Designing a minibinder against a YbaB/EbfC family protein

The target was a YbaB/EbfC family nucleoid-associated protein from Actinomycetota. Its site comprised a long N-terminal helix, helices later in the chain and nearby loops.

Target sequence: MDGDLDRRLAAMVQQAQVQAQQIQDVQREIGVSTVTGRAGNGMVNVTVRGTGQITDISIDPDAVRYYDAGTLGAVVLEAVNDGVRRAVTLARDRYAEVMPDTRPFDQVLAQLDDGTQRGRPTDDTGTDYGSW

Starting binder, 72 residues: MSKEEILDALEELLEENKEMFQSIYEVVEKFERRAKGSSIFAIVAYRIILDKLKDFNKKQQKIIERVQEALQ

Co-folded model of the target and the binder:
């Protein structure tokens, strides 16, 4: 009975150490990971580090011929946003393995979608949802 | 280190975890209010979240190291 209590306490401390190491490993993996954002049927590719830093934008010459300049700019922006979304998603998925709460990452992902100029169902100056 | 001291250290880990999430939610709320719909501020918020998780992990490891040394 006494030896069983000591074993359980030591197991709790070891589980905390395992989690701390897993979190550190996730941070390390994110720091060395890259993802690729894509748009224009794969003609525009953007390389993004897991930390969100954009390191390369590659545009197929066919995209330059296919799109006018204004449309090409929008396609590049779409690829950039796709790459950043993939980086945040990678971090969310990795942290979900070692921590239960991913809502902060989900809120960042939602803000990336709102950057497309889509209107909201309600005006932000209104108080339909926030009058509480 | 006594069993009471180990339990106090484990409680300290729980408090650091709560404080870390509270800090992260404040960052997310701040950027959502100030820069709604901005991809740049979403990236900035993301990187701040990563930094806060790193800071939490450093504190967590220090507490655990203290407990492990006491158990030797």
């Amino acid at each position: 009975m006494d030896g069983d209590l000591d074993r359980r306490l030591a197991a709790m401390v070891q589980q905390a150490q395992v989690q701390a190491q897993q979190i550190q490993d996730v941070q390390r993996e994110i720091g060395v990971s890259t993802v690729t954002g894509r748009a224009g049927n794969g003609m525009v590719n953007v390389t993004v580090r897991g930390t969100g830093q954009i390191t390369d934008i590659s545009i197929d010459p066919d995209a330059v011929r296919y799109y006018d300049a204004g449309t090409l700019g929008a396609v590049v922006l779409e690829a950039v946003n796709d790459g950043v979304r993939r980086a945040v998603t990678l971090a969310r998925d990795r942290y979900a393995e070692v921590m239960p709460d991913t809502r902060p990452f989900d809120q960042v992902l939602a803000q990336l979608d709102d950057g497309t100029q889509r209107g909201r169902p309600t005006d932000d100056t209104g108080t339909d949802y926030g009058s509480w | 280190m006594s069993k009471e001291e180990i339990l106090d250290a484990l409680e300290e880990l729980l408090e650091e975890n709560k404080e870390m999430f509270q800090s992260i939610y404040e960052v997310v709320e701040k950027f959502e209010r100030r820069a709604k719909g901005s991809s740049i501020f979403a990236i900035v918020a993301y990187r701040i979240i990563l930094d806060k998780l790193k800071d939490f992990n450093k504190k967590q490891q220090k507490i655990i190291e203290r407990v492990q040394e006491a158990l030797q």

All structures and outcomes here were predicted by computer, and none was measured. Each variant was made from the working design, the best binder up to that point. Mutated residues belong to the binder, and their contact partners to the target.

1. Ala42 to Val and Gln60 to Ile. Ala42 rested against target Gln111 and Leu112, while Gln60 hydrogen-bonded to Gln19 and touched Ala20. Once both were mutated, the predicted interaction was severely undermined. Val42 added Val108, but Ile60 only grazed Ala20. The lost hydrogen bond may have contributed, though neither mutation was isolated.

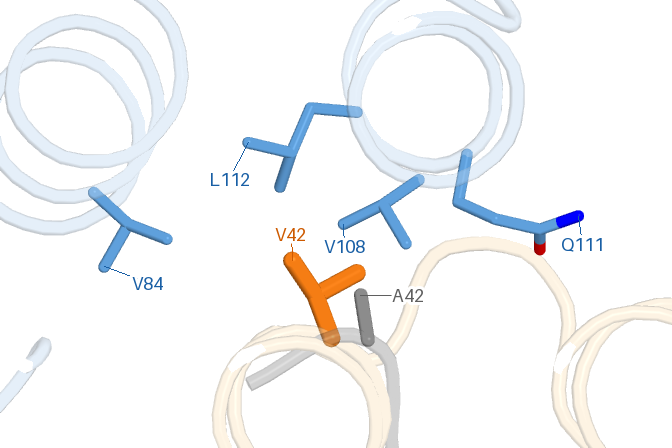
Ala42 to Val, old side chain gray and new orange, with target Val84, Val108, Gln111 and Leu112 in blue. Each close-up shows one of several predicted models, with close polar atoms joined by dashes; a bond that most other predictions lack is treated as absent in the text.

2. Ile49 to Met and Phe56 to Tyr. Ile49 lay against target Pro104 and Phe105, and Phe56 brushed Ile23. With the working design as the baseline, the pair raised predicted affinity and was carried forward. Met49 kept the same partners, and Tyr56 lightly touched Gln19 and Ile23. Flexible methionine may have fitted the nonpolar patch better, but the contacts hardly explained the gain.

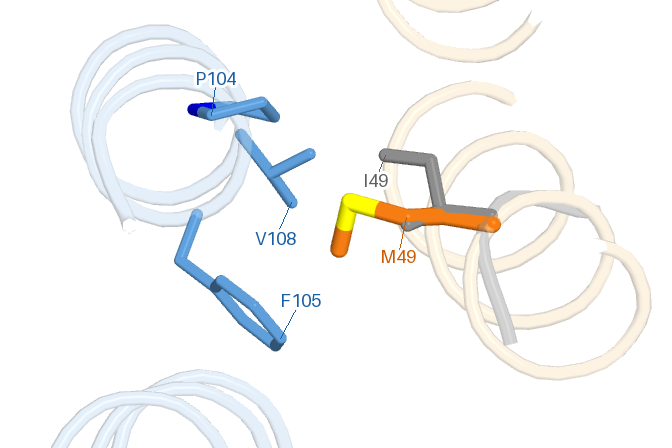
Ile49 to Met beside target Pro104, Phe105 and Val108.

3. Tyr25 to Arg and Leu53 to Glu. Tyr25 hydrogen-bonded to target Asp101 and Arg103, and Leu53 nestled against Tyr95, Met99 and Phe105. Frankly, the modelled mutant looked like a large step backward. No reliable complex emerged. Placing a carboxylate among hydrophobic side chains was a plausible cause.

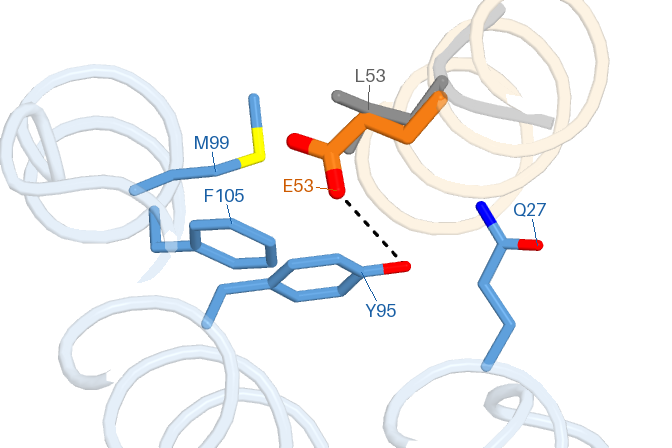
Leu53 to Glu with target Gln27, Tyr95, Met99 and Phe105.

4. Leu7 to Ile, Val28 to Leu, Ser39 to Ala and Lys54 to Arg. Leu7 touched target Leu9, Val28 touched Gln107, Ser39 hydrogen-bonded to Asn81, and Lys54 grazed Gln27. If tested, this variant was expected to come out ahead, and all four mutations joined the working design. Leu28 reached Pro104 as well as Gln107, Ala39 gave up the hydrogen bond, and the others kept their partners. Leucine's longer reach may have helped.

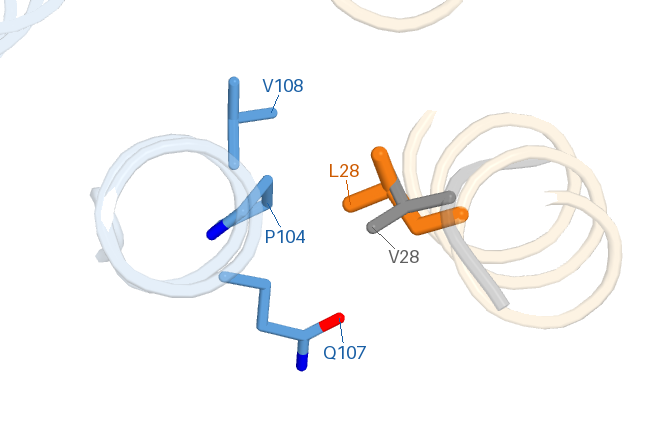
Val28 to Leu near target Pro104, Gln107 and Val108.

5. Lys3 to Leu, Tyr25 to Phe, Arg47 to Lys and Arg54 to Pro. Lys3 lay on target Leu5 and Leu9, Tyr25 hydrogen-bonded to Asp101, Arg47 bonded to the Thr51 backbone, and Arg54 brushed Gln27. With these in place, the binder was predicted to underperform the working design badly. It could not be placed with confidence, possibly because proline disrupted its second helix.

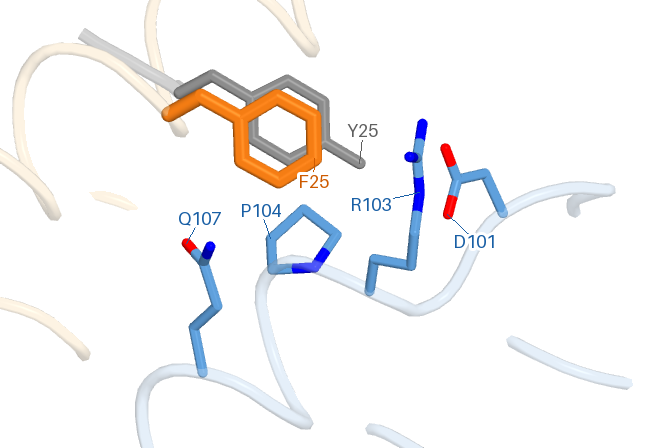
Tyr25 to Phe with target Asp101, Arg103, Pro104 and Gln107.

6. Leu28 to Phe, Phe31 to Ala, Arg47 to Gln and Gln61 to Met. Leu28 contacted target Pro104 and Gln107, and Phe31 grazed Gln111. Arg47 and Gln61 hydrogen-bonded to Thr51 and Gln24, respectively. Once these mutations were made, the modelled interaction weakened. Phe28 moved to Val108 and Ala31 met Trp132, which apparently did not offset losing both hydrogen bonds and some first-helix packing.

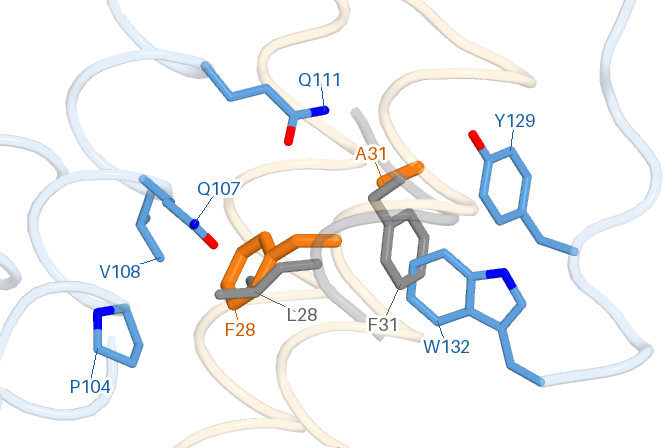
Leu28 to Phe and Phe31 to Ala with target Pro104, Val108, Gln111 and Trp132.

7. Phe21 to Glu, Tyr25 to Phe, Tyr46 to Leu and Asn57 to Ser. Phe21 and Tyr25 met target Asp101 and Pro104, and Asn57 hydrogen-bonded to the Ala20 backbone. Tyr46 occupied a pocket of Thr51, Gly52, Val88, Ala91 and Phe105. Relative to the working design, the set sharply lowered predicted affinity. No dependable pose was found. Repulsion between Glu21 and target Asp101, or an underfilled pocket, could have contributed.

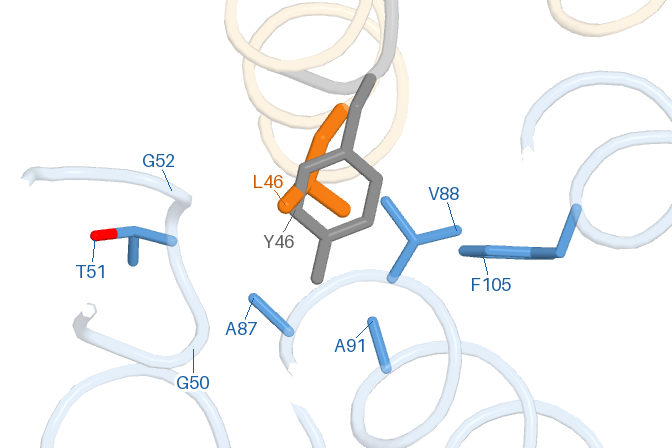
Tyr46 to Leu among target Gly50, Thr51, Val88 and Phe105.

8. Tyr46 to Leu and Leu50 to Asn. From its pocket, Tyr46 hydrogen-bonded to the target Gly50 backbone, while Leu50 leaned on Thr51. In the prediction, this mutant looked like a major setback. Leu46 gained Ala87 but lost Gly50, Gly52 and Ala91, and Asn50 traded Thr51 for a backbone hydrogen bond to Gln27. Both probably loosened the central packing.

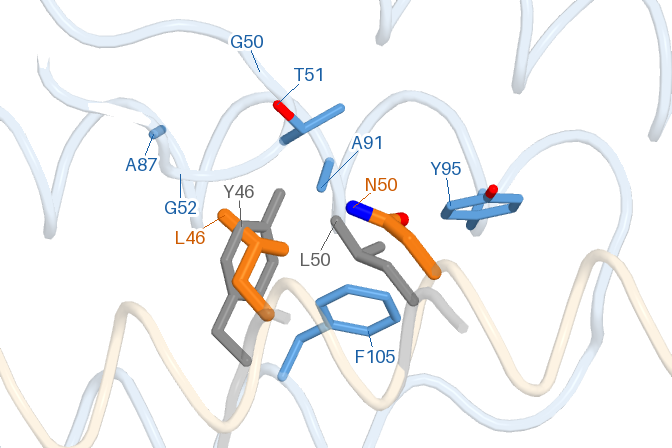
Tyr46 to Leu and Leu50 to Asn with target Gly50, Thr51, Tyr95 and Phe105.

9. Phe21 to Trp and Val67 to Asn. Phe21 sat against target Asp101 and Pro104, and Val67 against Val13. In a test, this variant would be expected to fall behind the working design. Trp21 added Met99, but Asn67 had no lasting partner. A polar amide was probably a poor match for nonpolar Val13.

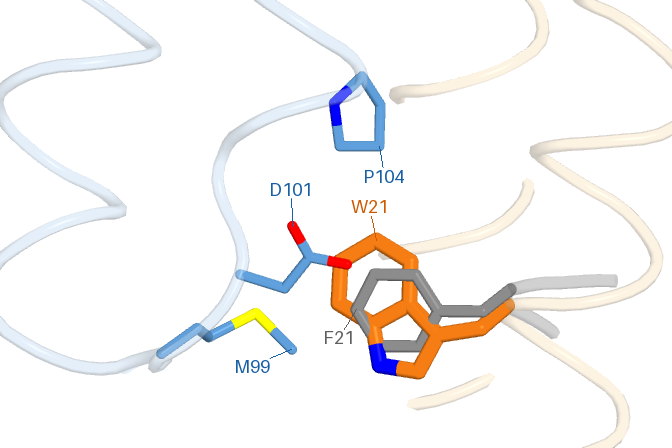
Phe21 to Trp beside target Met99, Asp101 and Pro104.

10. Phe21 to Trp and Leu50 to Pro. Phe21 contacted target Asp101 and Pro104, and Leu50 touched Thr51 from the second helix. With both in place, the modelled binder fell far short of the working design. Its position on the target was unresolved. Proline, which lacks the amide hydrogen that a helix uses, was the likelier cause, since the previous Trp21 variant had suffered less.

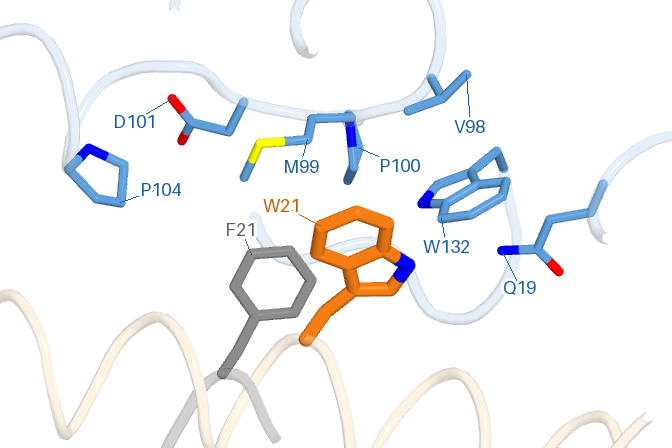
Phe21 to Trp with target Val98, Met99, Pro100, Asp101 and Pro104.

11. Leu28 to Ser and Gln68 to Met. Leu28 covered target Pro104 and Gln107, and Gln68 hydrogen-bonded to Gln17. Once they were replaced, the computed interaction was greatly weakened. Ser28 formed hydrogen bonds to Gln107 and Gln111, and Met68 shifted to Val13. Pro104 lost contact with binder positions 21 and 28, suggesting that new polar bonds did not replace nonpolar cover.

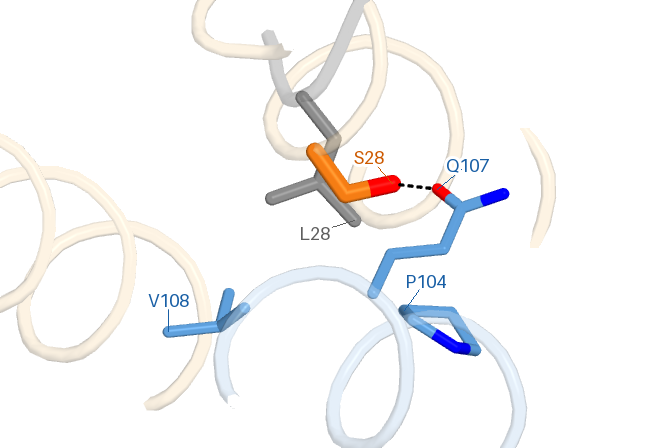
Leu28 to Ser near target Pro104, Gln107 and Val108.

12. Lys3 to Arg and Tyr46 to Phe. Lys3 touched target Leu5 and Leu9, and the Tyr46 hydroxyl bonded to Gly50. Against the working design, the pair kept predicted affinity near baseline and was not adopted. Phe46 lost the hydrogen bond but retained the pocket packing, while Arg3 formed salt bridges with Asp2 and Asp6. The ring seemed more important than its hydroxyl, although the bridges could have masked a cost.

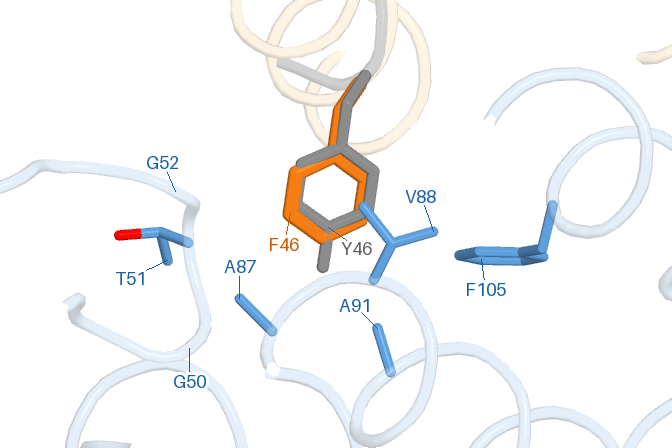
Tyr46 to Phe among target Gly50, Thr51, Val88, Ala91 and Phe105.

13. Tyr46 to Leu and Met49 back to Ile. Tyr46 filled its pocket, and Met49 lay on target Pro104 and Phe105. Honestly, the mutant looked much worse in the prediction. Ile49 kept both partners, whereas Leu46 again lost Gly50, Gly52 and Ala91, and binder Arg47 released Thr51. Poor pocket filling was the likely problem, perhaps compounded by the reversion.

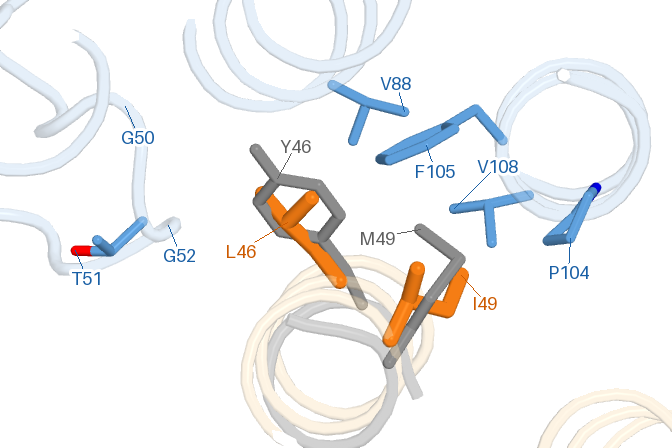
Tyr46 to Leu and Met49 to Ile with target Gly50, Val88, Pro104 and Phe105.

14. Gly37 to Val, Tyr46 to Leu, Arg54 to Thr and Asn57 to Thr. Gly37, in the binder's loop, skimmed target Gln111, Asp114 and Gly115. Tyr46 held the pocket, Arg54 grazed Gln27, and Asn57 bonded to Ala20. If tested, the variant was expected to trail the working design by far. No trustworthy arrangement emerged. Besides the lost ring, two beta-branched threonines may have destabilized the helix.

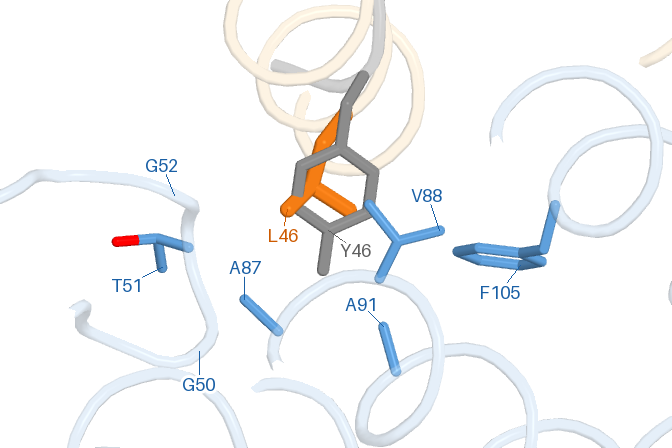
Tyr46 to Leu with target Thr51, Gly52, Ala87 and Ala91.

15. Leu28 to Met and Leu50 to Glu. Leu28 met target Pro104 and Gln107, and Leu50 met Thr51. With this pair in place, the binder was predicted to perform far below the working design. It found no convincing pose. Methionine was the milder substitution, so burying a charge at position 50 seemed the likelier cause.

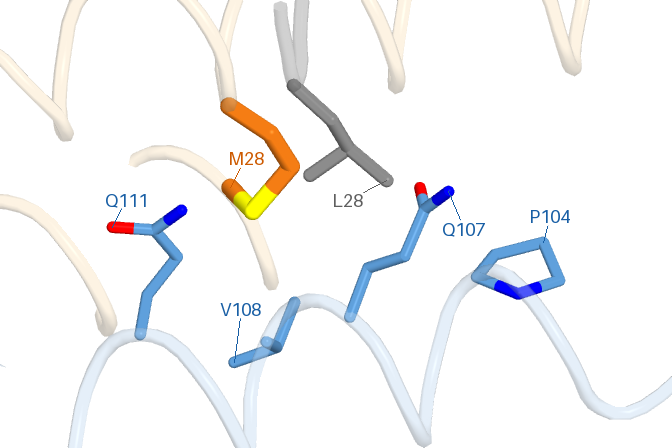
Leu28 to Met near target Pro104, Gln107, Val108 and Gln111.

16. Lys3 to Trp, Tyr25 to His, Ala35 to Gln and Gly37 to His. Lys3 touched target Leu5 and Leu9, Tyr25 hydrogen-bonded to Asp101, the Ala35 backbone bonded to Gln111, and Gly37 skimmed the surface around Asp114. Once all four were changed, the predicted interaction was undermined. Trp3 met Asp6 and Leu9, and His37 settled on Asp114. Both hydrogen bonds and some first-helix packing disappeared, which probably outweighed those contacts.

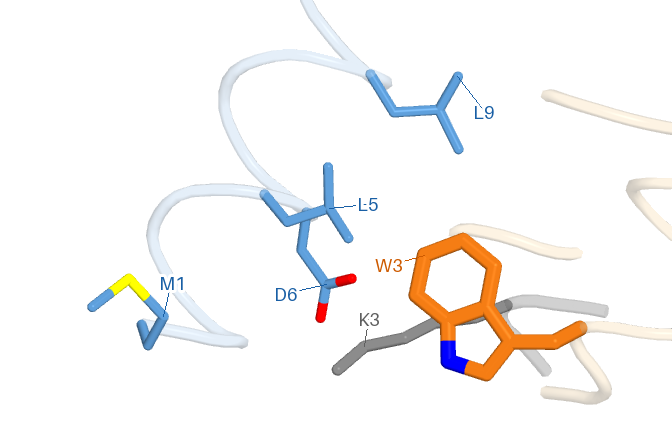
Lys3 to Trp beside target Met1, Leu5, Asp6 and Leu9.

17. Phe21 to Tyr, Leu28 to Phe, Lys36 to Arg and Ala42 to Arg. Phe21 and Leu28 both touched target Pro104, Lys36 brushed Gln111 and Asp114, and Ala42 faced Gln111 and Leu112. Compared with the working design, the set lowered computed affinity. Tyr21 hydrogen-bonded to the Asp101 backbone, Arg42 bonded to Asn81, and Phe28 added Val108. However, binder Tyr25 and Ala35 lost their hydrogen bonds, perhaps displaced by the added bulk.

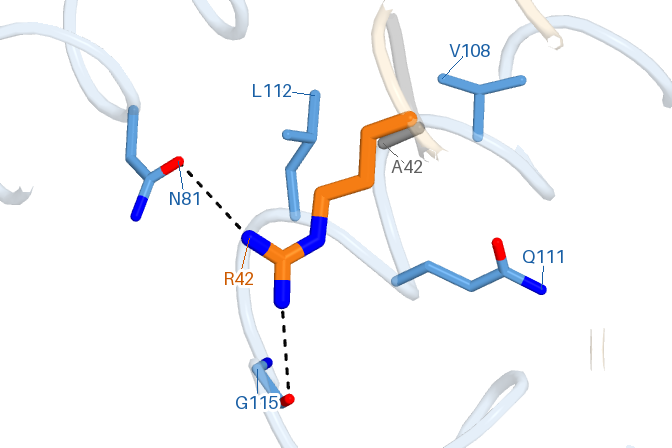
Ala42 to Arg with target Asn81, Val108, Gln111 and Leu112.

18. Tyr25 to Phe, Arg34 to Lys, Tyr46 to Leu and Asn57 to Ser. Arg34 had no stable partner, and the others hydrogen-bonded to target Asp101, Gly50 and Ala20, respectively. As modelled, the mutant looked like a step backward. All three bonds vanished, a likely cost, though some packing remained. The contacts did not explain why the decline was milder than in other Leu46 variants.

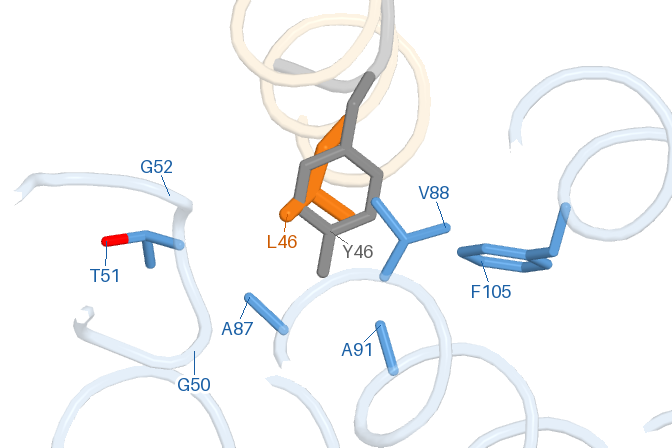
Tyr46 to Leu among target Gly50, Thr51, Ala87 and Val88.

19. Glu32 to Met, Arg34 to Met, Gln60 to Tyr and Gln68 to Glu. Glu32 grazed target Gln111, Arg34 had no regular contact, and Gln60 and Gln68 hydrogen-bonded to Gln19 and Gln17, respectively. If tested, this variant was expected to finish far behind the working design. Tyr60 and Glu68 kept those bonds, and Met32 rested on Gln111. Local contacts did not explain the drop, though binder Ile7, Leu10 and Tyr25 each lost an interaction.

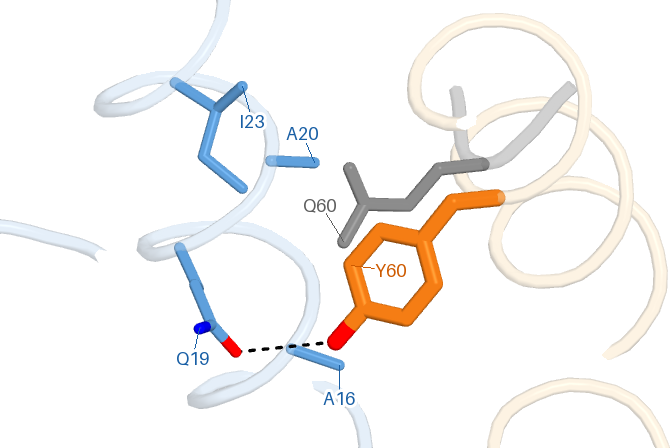
Gln60 to Tyr beside target Ala16, Gln19, Ala20 and Ile23.

The best design overall was variant 4, which carried Ile7, Leu28, Ala39, Met49, Arg54 and Tyr56. It was predicted to bind better than the start, with a confidently modelled interface.

Final sequence: MSKEEIIDALEELLEENKEMFQSIYEVLEKFERRAKGSAIFAIVAYRIMLDKLRDYNKKQQKIIERVQEALQ

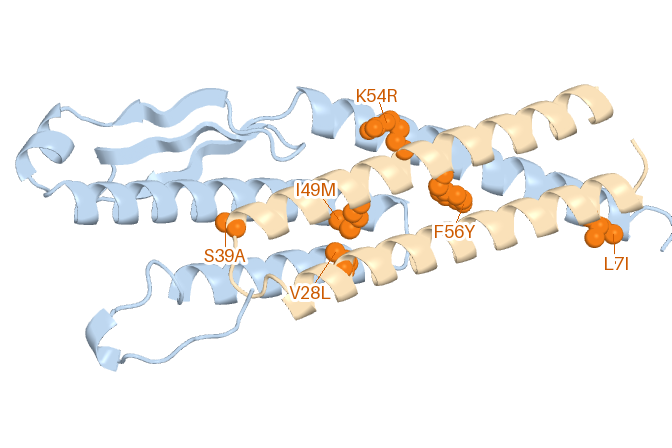
The final complex, target pale blue and binder pale orange, with side chains that differ from the start as orange spheres.

The predictions favored a hydrophobic center on the binder's second helix. This meant an aromatic ring at position 46 for the pocket between target Gly50 and Phe105, Met49 against Pro104 and Phe105, Leu50 against Thr51, and Leu53 against Tyr95, Met99 and Phe105. From the first helix, binder Phe21, Ile24, Tyr25 and Leu28 covered target Pro104, with Tyr25 also bonding to Asp101.

Along the target's N-terminal helix, the favored design placed aliphatic binder residues 6, 7, 10 and 67 on the strip formed by Leu9, Met12 and Val13. Neutral amides at binder positions 57, 60, 61 and 68 supplied hydrogen bonds to the glutamine-rich stretch that follows.

The predictions disfavored variants with leucine at 46, polar or charged residues at 50 or 53, proline within the second helix, or larger replacements for Ala42. Gaining contacts while shedding established ones generally fared poorly. Because every variant combined mutations, these single-position preferences remain inferences.